Substitutions in a nanobody against a transposase domain protein

The target is a transposase IS111A/IS1328/IS1533 N-terminal domain-containing protein from a termite gut metagenome.

Target sequence: MKKIIMGMDVSKQSVDVCVIFGDDILLEKQISNTISCIESFLQSFLKKHSFSVSDVLVCAEYTGKYTYPLCPSCRKVGVDLWLEPLRY

Starting nanobody, numbered sequentially along the chain: QVKLEESGGGLVQAGGSLRLSCAASGRDFSGGFAGWFRQTPGKERELVAAISTGGGSEHYADSVKGRFTISRDNAKSTVYLQMNSLKPEDTAVYYCAALKFARFKAYWGPGTQVTVSS

Predicted complex (target, then binder):
């Protein structure tokens, strides 16, 4: 049951994160675009707010190679990832 | 600038069907996803279904898979939720939402009540 939507805007070196809970923006943050930083962010967020992995859907546009750290990070933590295909 | 308006809610008996519509005015749904959330009193809004604005990706909550279908009509800037095999536990206010990835803006409709009686 998804209560948390995390929009992630992926760039070469950074990820801009926007977290939506209900109709509120809960958090906006920029993190490094690495597996370790994304994994640490997700784990810290879940612990701080007492959410389970099943509460979260991460959403991002597929941007080719710059999205490569996002998928393994989400898989390691166990959160679902929705990658929006470009050019449909 | 995006205004969302839901329609199609109402009272229906268990096992019945409803089709919700969400029309966007001002701007289309492009650049993100559109979806349906629902909320019962005293609980947080929860995602029911979402559809990509650019392509054929769909996501459903486990509780509605196989019963609900999300779709869109880009020419009308409208997103639909077909709700079949309705159960009393589907009773909620259903909200349409659009999330734009550019600058991460979220837009919400005012909601439409769906009530499923036994």
């Amino acid at each position: 049951m998804k209560k948390i939507i995390m929009g992630m805007d992926v760039s070469k070196q950074s990820v801009d994160v926007c977290v939506i809970f209900g109709d509120d923006i809960l958090l906006e943050k920029q993190i490094s675009n690495t597996i370790s930083c994304i994994e640490s962010f997700l784990q810290s967020f879940l612990k701080k707010h007492s959410f389970s992995v099943s509460d979260v859907l991460v959403c991002a546009e597929y941007t080719g190679k710059y999205t490569y750290p996002l998928c393994p990070s989400c898989r390691k933590v166990g959160v679902d990832l929705w990658l929006e295909p470009l050019r449909y | 600038q995006v205004k969302l308006e839901e329609s199609g809610g109402g009272l229906v008996q268990a096992g019945g069907s409803l089709r919700l519509s969400c029309a966007a005015s001002g701007r289309d749904f492009s650049g993100g996803f559109a979806g349906w959330f629902r909320q019962t009193p005293g609980k947080e809004r929860e995602l029911v279904a979402a559809i990509s604005t650019g392509g054929g990706s769909e996501h459903y909550a486990d509780s509605v898979k196989g019963r609900f279908t999300i779709s869109r009509d880009n020419a009308k800037s409208t997103v639909y939720l077909q709700m079949n095999s309705l159960k009393p536990e589907d009773t909620a206010v259903y909200y349409c939402a659009a999330l734009k990835f550019a600058r991460f803006k979220a837009y919400w409709g005012p909601g439409t009540q769906v009530t499923v009686s036994s």

Every effect reported here rests on a model's rating of a predicted interface, so neither structures nor outcomes were measured.

1. The binder first took T53A and G54S in CDR2 with F101H and F104Y in CDR3, and scored below the starting design. F101 had rested against target C59, A60, E61 and E84, and F104 against target G7, M8 and C18, while the CDR2 pair only grazed the target. The variant could not be placed reliably. Making both rings more polar was a plausible cause, though no substitution was tested separately.

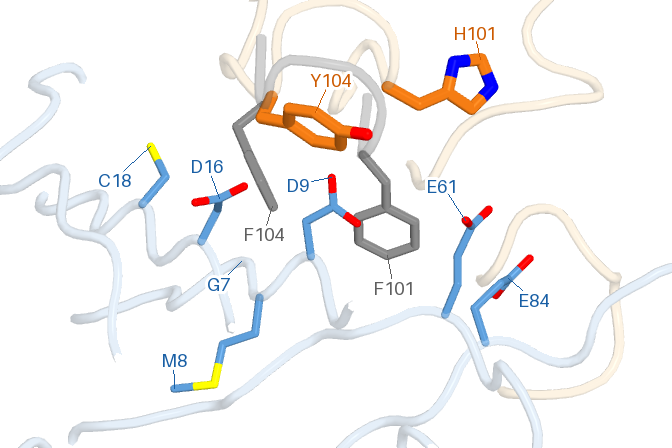
Binder F104Y and F101H are overlaid on the earlier pose, with old side chains in gray, new ones in orange, and target residues including G7, C18, E61 and E84 in blue. These views use one predicted model apiece and draw its polar contacts as dashes; some don't hold up in repeat predictions, and the text doesn't count them.

2. Pairing S57M in CDR2 with F101H gave a poorer predicted binder than the start, which remained the working design. Binder S57 had lain against target W82, but no dependable complex emerged to show what methionine did there. The histidine may have suited the surface around target C59 and A60 less well than phenylalanine.

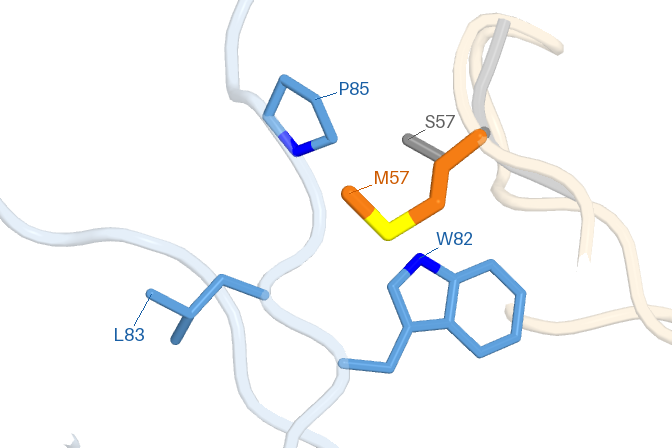
Binder S57M is superimposed on the earlier pose beside target W82, L83 and P85.

3. With F104R alone, the variant was expected to be a weaker binder. The phenyl ring had covered target G7, M8 and C18, and its replacement left the binding position uncertain. A glycine in a strand exposes a flat patch where a ring can lie, and a flexible, charged arginine was probably a poor match for it.

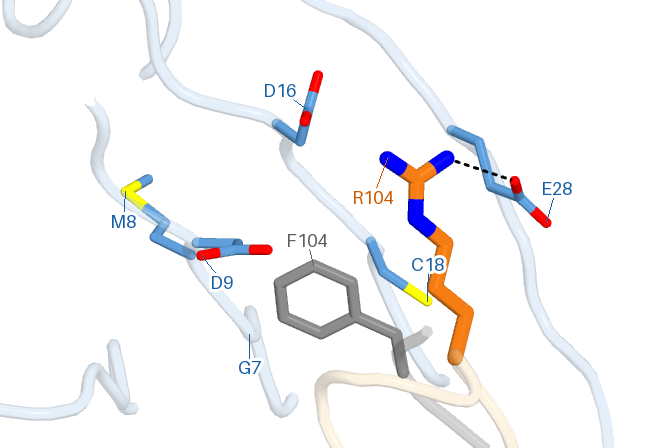
Binder F104R is shown with target G7, M8, D9, D16, C18 and E28.

4. A variant combining F33L in CDR1 with S52E, T53N and F101M scored below the working design. Binder F33 had contacted target C59 and W82, and binder S52 had touched that tryptophan while hydrogen bonding to target E84. Glutamate at 52 could have repelled E84, and two aromatic rings were lost as well, but without a trustworthy pose these remained guesses.

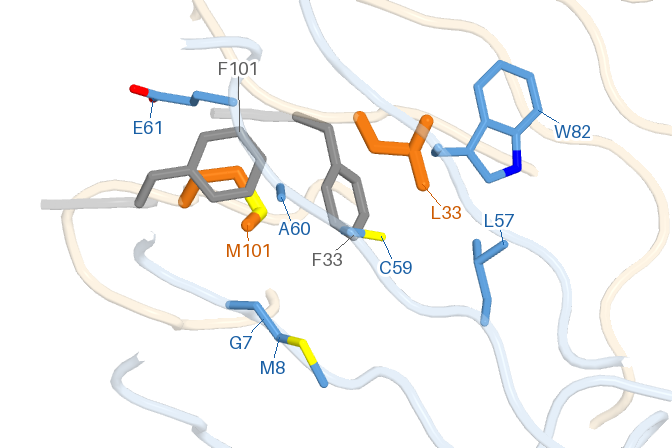
Binder F101M and F33L appear among target residues including C59, A60, E61 and W82.

5. G55E in CDR2 together with F101N made a poorer predicted binder. G55 had no consistent target contact, whereas F101 had covered the target strand from C59 to E61. The variant did not settle into a clear pose. Either the lost ring or a new negative charge near target E84 could have been responsible.

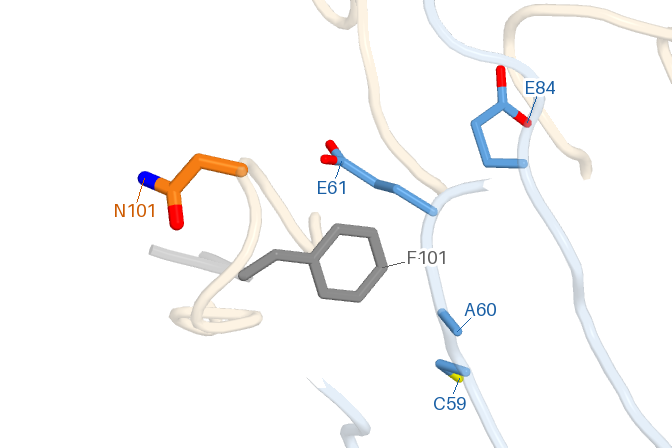
Binder F101N is shown beside target C59, A60, E61 and E84.

6. S52Q with F101Q scored about level with the working design and was not kept. Binder Q101 gave up the ring's packing and hydrogen bonded to the backbone of target M8. Binder Q52 lay against target C59, W82 and E84 and bonded to the W82 backbone. Elsewhere, binder E44 gained a salt bridge to target K3, and binder G55 and S57 gained hydrogen bonds to target E84 and W82, respectively. These gains may have offset the missing ring, so F101 was not indispensable.

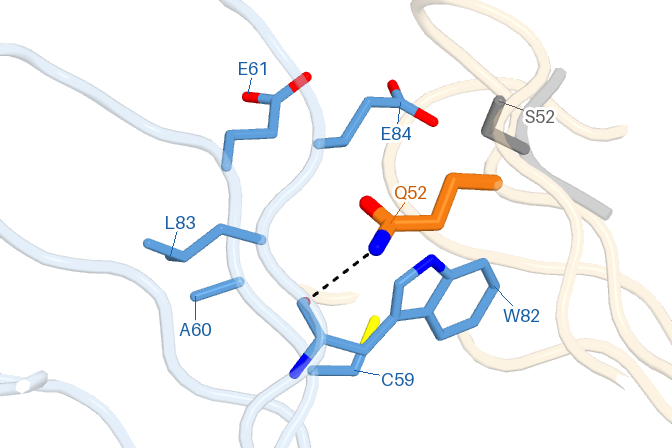
Binder S52Q is drawn with target residues including C59, W82 and E84.

7. The combination of S57R and F104Y was expected to be a weaker binder. It changed the residue against target W82 and the ring over target G7, M8 and C18, and yielded no reliable pose. Tyrosine keeps the ring but adds a hydroxyl that needs room and a hydrogen bond partner. That may have been costly, although the arginine could also have contributed.

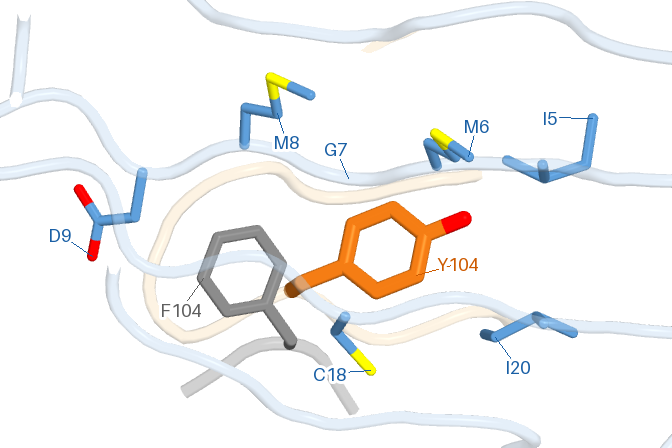
Binder F104Y appears with target residues including I5, G7, C18 and I20.

8. F33V, T53A, G54Y and the CDR3 substitution K100R together scored below the working design. Of the original residues, only F33 had made substantial contact, with target C59 and W82. Shrinking it or replacing a flexible loop glycine with bulky tyrosine might have hurt, but the modelled complex was too uncertain to tell.

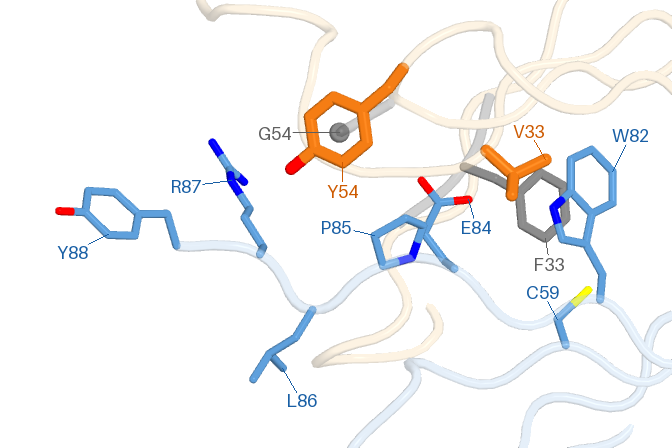
Binder F33V and G54Y are shown with target residues including C59, W82, E84 and Y88.

9. I51L and G55R, both in CDR2, left predicted binding about unchanged and were not carried forward. Binder L51 only brushed target W82, as isoleucine had. Binder R55 reached target P85 and made a backbone hydrogen bond to target E84, against which binder S52 also now packed. Extra contacts at this edge did not translate into a better result.

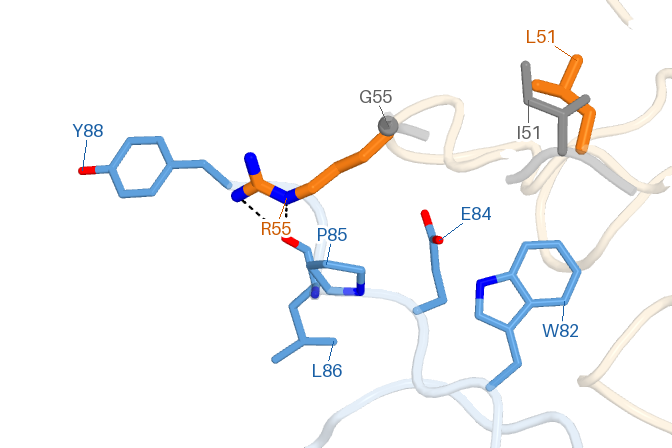
Binder G55R and I51L are drawn near target residues including W82, E84 and P85.

10. The single CDR1 substitution G32S produced a poorer predicted binder. G32 had made only glancing contact with target E84, and the serine variant could not be positioned with confidence. The contacts did not explain this loss.

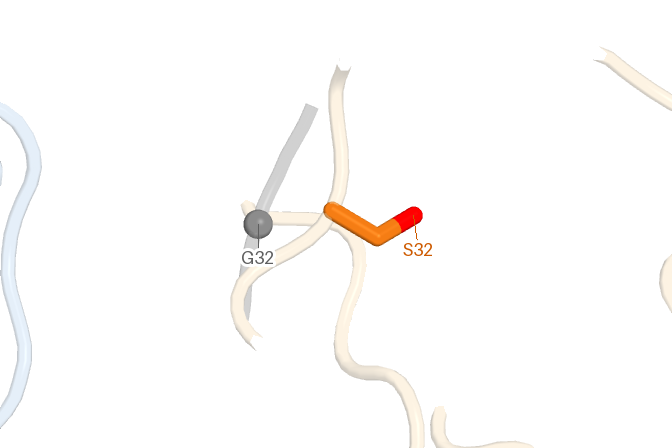
Binder G32S is shown with no target residue close enough to draw.

11. G31T in CDR1 plus A102R in CDR3 scored above the starting sequence and became the working design. Neither position held a steady target contact before or after, so the effect was presumably indirect, perhaps through loop shape. Binder T53 took over from S52 in hydrogen bonding to target E84, and binder E44 came against target K3. Meanwhile, binder R45 lost its salt bridge to target D23, and binder H59 lost contact with target L57.

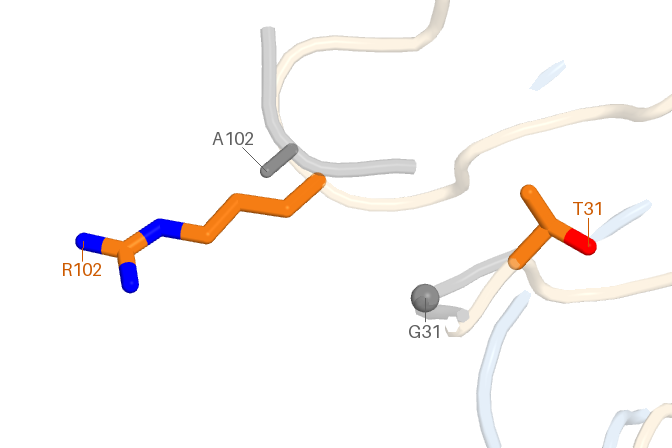
Binder A102R and G31T are shown with no target residue within drawing distance.

12. Adding T53A and the CDR3 substitution A106F gave a better predicted binder, and both were kept. Binder A106 had made no lasting contact, but F106 reached target I5 and I20, nonpolar strand residues well suited to a hydrophobic partner. Binder A53 retained the backbone hydrogen bond to target E84 while losing threonine's side-chain bond to it and the packing against target R87. Binder F33 and F104 also lost contact with target C59 and I20, respectively. The new packing at 106 seemed the likelier source of the gain, though it was not isolated.

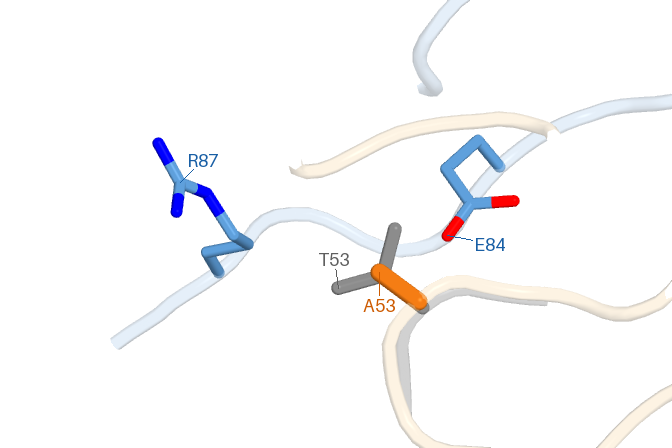
Binder T53A is shown beside target E84 and R87.

13. With S57L alone, the variant was expected to be a stronger binder, and it became the working design. Serine had touched target W82, while leucine lay against both W82 and P85. Its larger nonpolar surface probably suited the tryptophan and proline rings. The salt bridge from binder R45 to target D23 also returned, although binder S52 and W108 lost their packing against target W82 and D23, respectively.

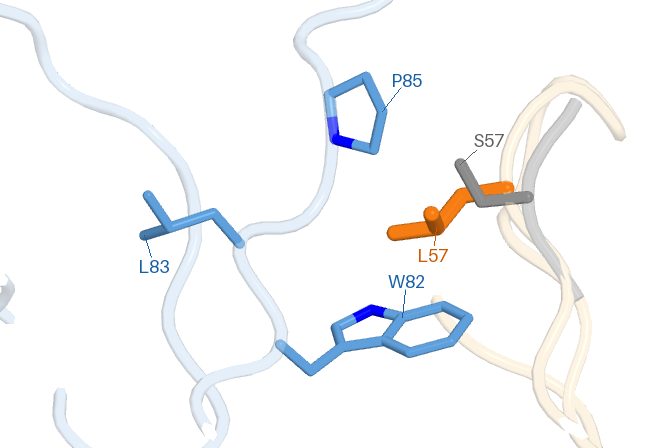
Binder S57L appears next to target W82, L83 and P85.

14. F29I in CDR1 scored about the same as the working design and was not adopted. Neither side chain engaged the target consistently, which fitted a neutral exchange of hydrophobic residues outside the interface.

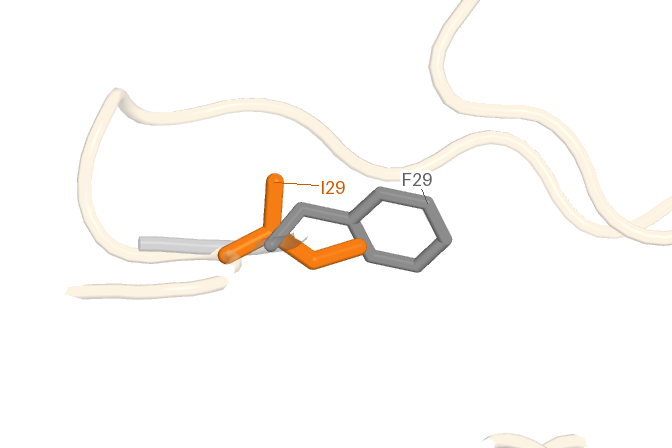
Binder F29I is shown without target residues, none being near enough to draw.

15. G32Y, F33V and A34M in CDR1, together with F106L, made a better predicted binder, and all four entered the working design. Binder V33 kept the contact with target W82 and added E84, while Y32 and M34 had no regular partners. Binder L106 rested on target I20, whereas F106 had by then been resting on I5. Binder F104 extended onto target I5 and M6, and binder S52 regained target W82, though binder E44 lost its packing against target K3. Smaller residues at 33 and 106 may have let the surfaces fit more closely, but none could be credited alone. F33V had also been in losing variant 8, so its company evidently mattered.

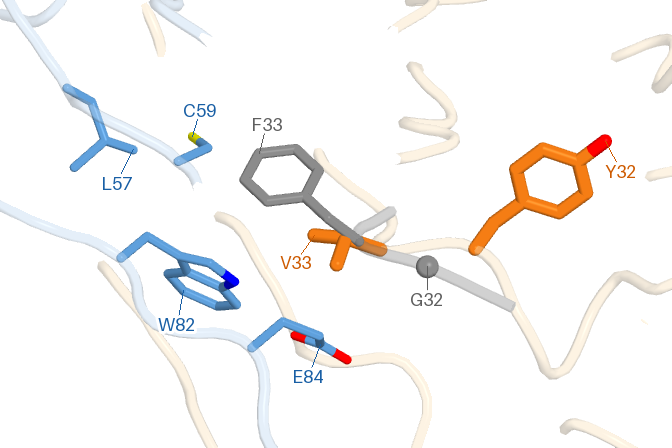
Binder F33V and G32Y are drawn with target L57, C59, W82 and E84.

16. The CDR2 substitutions S52T, G54V and E58Q, combined with F104Y, scored far below the working design. Binder F104 had now been sitting among target I5, M6, G7, C18, I20 and C59, and binder S52 against target W82, with G54 and E58 making only marginal contact. No convincing pose was found. Burying a hydroxyl in that nonpolar patch was a reasonable suspect, as was straining CDR2 by replacing its glycine at 54.

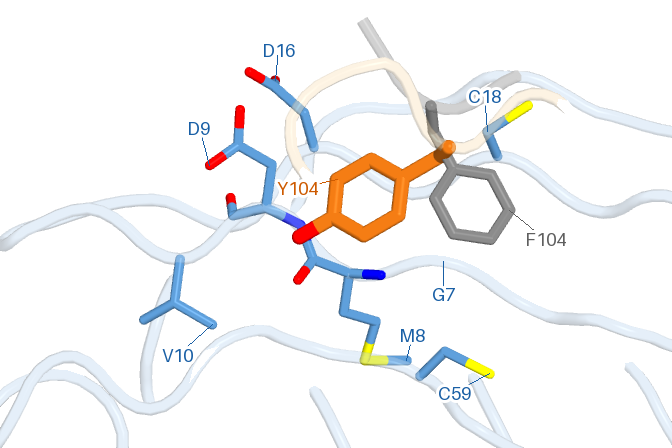
Binder F104Y is overlaid on the earlier pose with target residues including G7, M8, C18 and C59.

17. L57N with F104K was expected to be a much weaker binder. Binder L57 had covered target W82, and F104 had filled the patch around target G7, C18 and I20. The new contacts could not be assigned reliably, but trading these hydrophobic groups for an amide and a charge probably sacrificed packing and made the surface harder to strip of water.

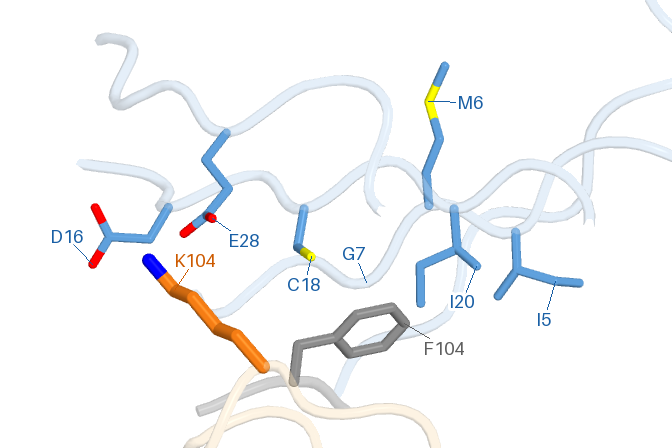
Binder F104K is shown among target residues including I5, G7, D16, C18 and I20.

18. A53N by itself gave a far poorer predicted binder. The backbone of binder A53 had hydrogen bonded to target E84 and R87, and the variant had no well-defined pose. Asparagine may have disturbed that close backbone approach. Since threonine had been accommodated earlier, its particular shape or polarity was a likelier problem than size alone.

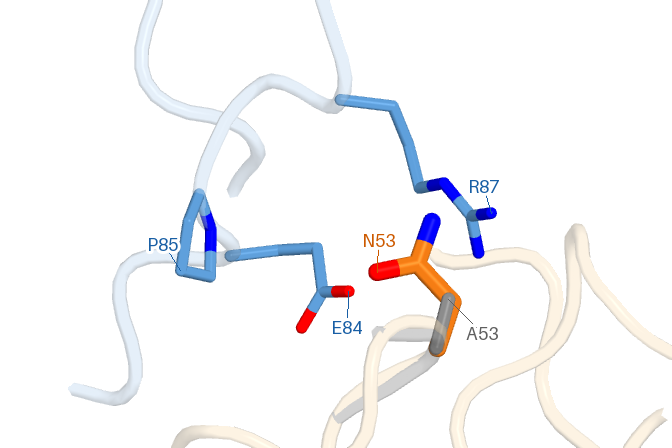
Binder A53N is superimposed on the earlier pose near target E84, P85 and R87.

19. On its own, F104N scored far below the working design. Binder N104 still touched target G7 and C18 and formed a hydrogen bond to the backbone of target D16, but it no longer reached I5, M6, I20 or C59. The polar bond apparently could not repay the loss of broad hydrophobic packing.

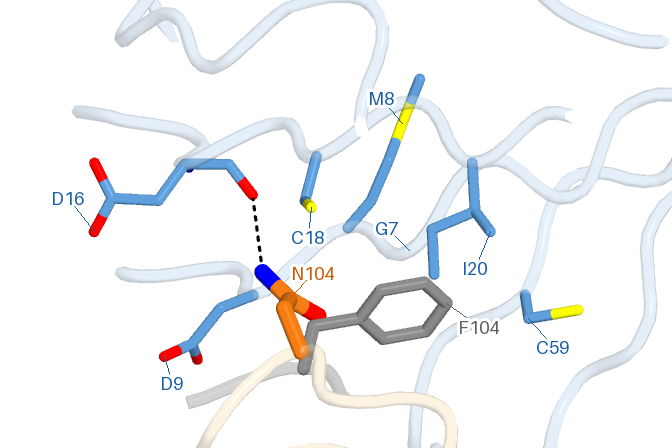
Binder F104N appears with target residues including G7, D16, C18, I20 and C59.

The best design overall was variant 15, which carried G31T, G32Y, F33V, A34M, T53A, S57L, A102R and A106L relative to the start. It was a far better predicted binder than the starting nanobody, and its interface was modelled with confidence.

Final sequence: QVKLEESGGGLVQAGGSLRLSCAASGRDFSTYVMGWFRQTPGKERELVAAISAGGGLEHYADSVKGRFTISRDNAKSTVYLQMNSLKPEDTAVYYCAALKFRRFKLYWGPGTQVTVSS

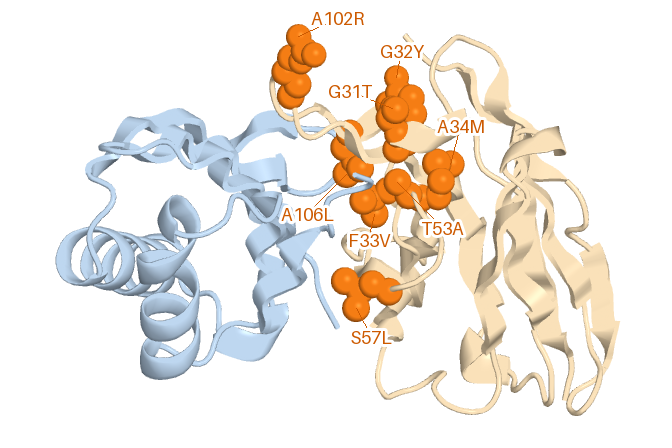
The whole final complex is shown with the target in pale blue, the binder in pale orange and side chains that differ from the start as orange spheres.

Above all, the predictions favored hydrophobic CDR3 side chains against the target's strands. Binder F104 covered the patch formed by target I5, M6, G7, C18, I20 and C59, supported by binder L106 on I20 and L99 on C59. Phenylalanine also suited binder position 101, over target C59 to E61 and E84, although glutamine was tolerated there alongside S52Q.

Around target W82, they favored a mostly nonpolar surround of binder V33, A50, S52, L57 and H59, with leucine at 57 the only gain shown by a single substitution. Alanine at binder 53 allowed backbone hydrogen bonds to target E84 and R87. The framework, which was never varied, also carried part of the interface: binder F37 met target I5, binder L47 paired backbones with target K2, and binder E44 and R45 formed salt bridges with target K3 and D23.

The predictions argued most clearly against polar or charged residues at binder 104, where even tyrosine appeared only in losing variants. They also disfavored asparagine at 53 and, in the starting background, serine at 32. Every variant that replaced binder G54 lost too, though always with other substitutions, so keeping that glycine is the cautious reading.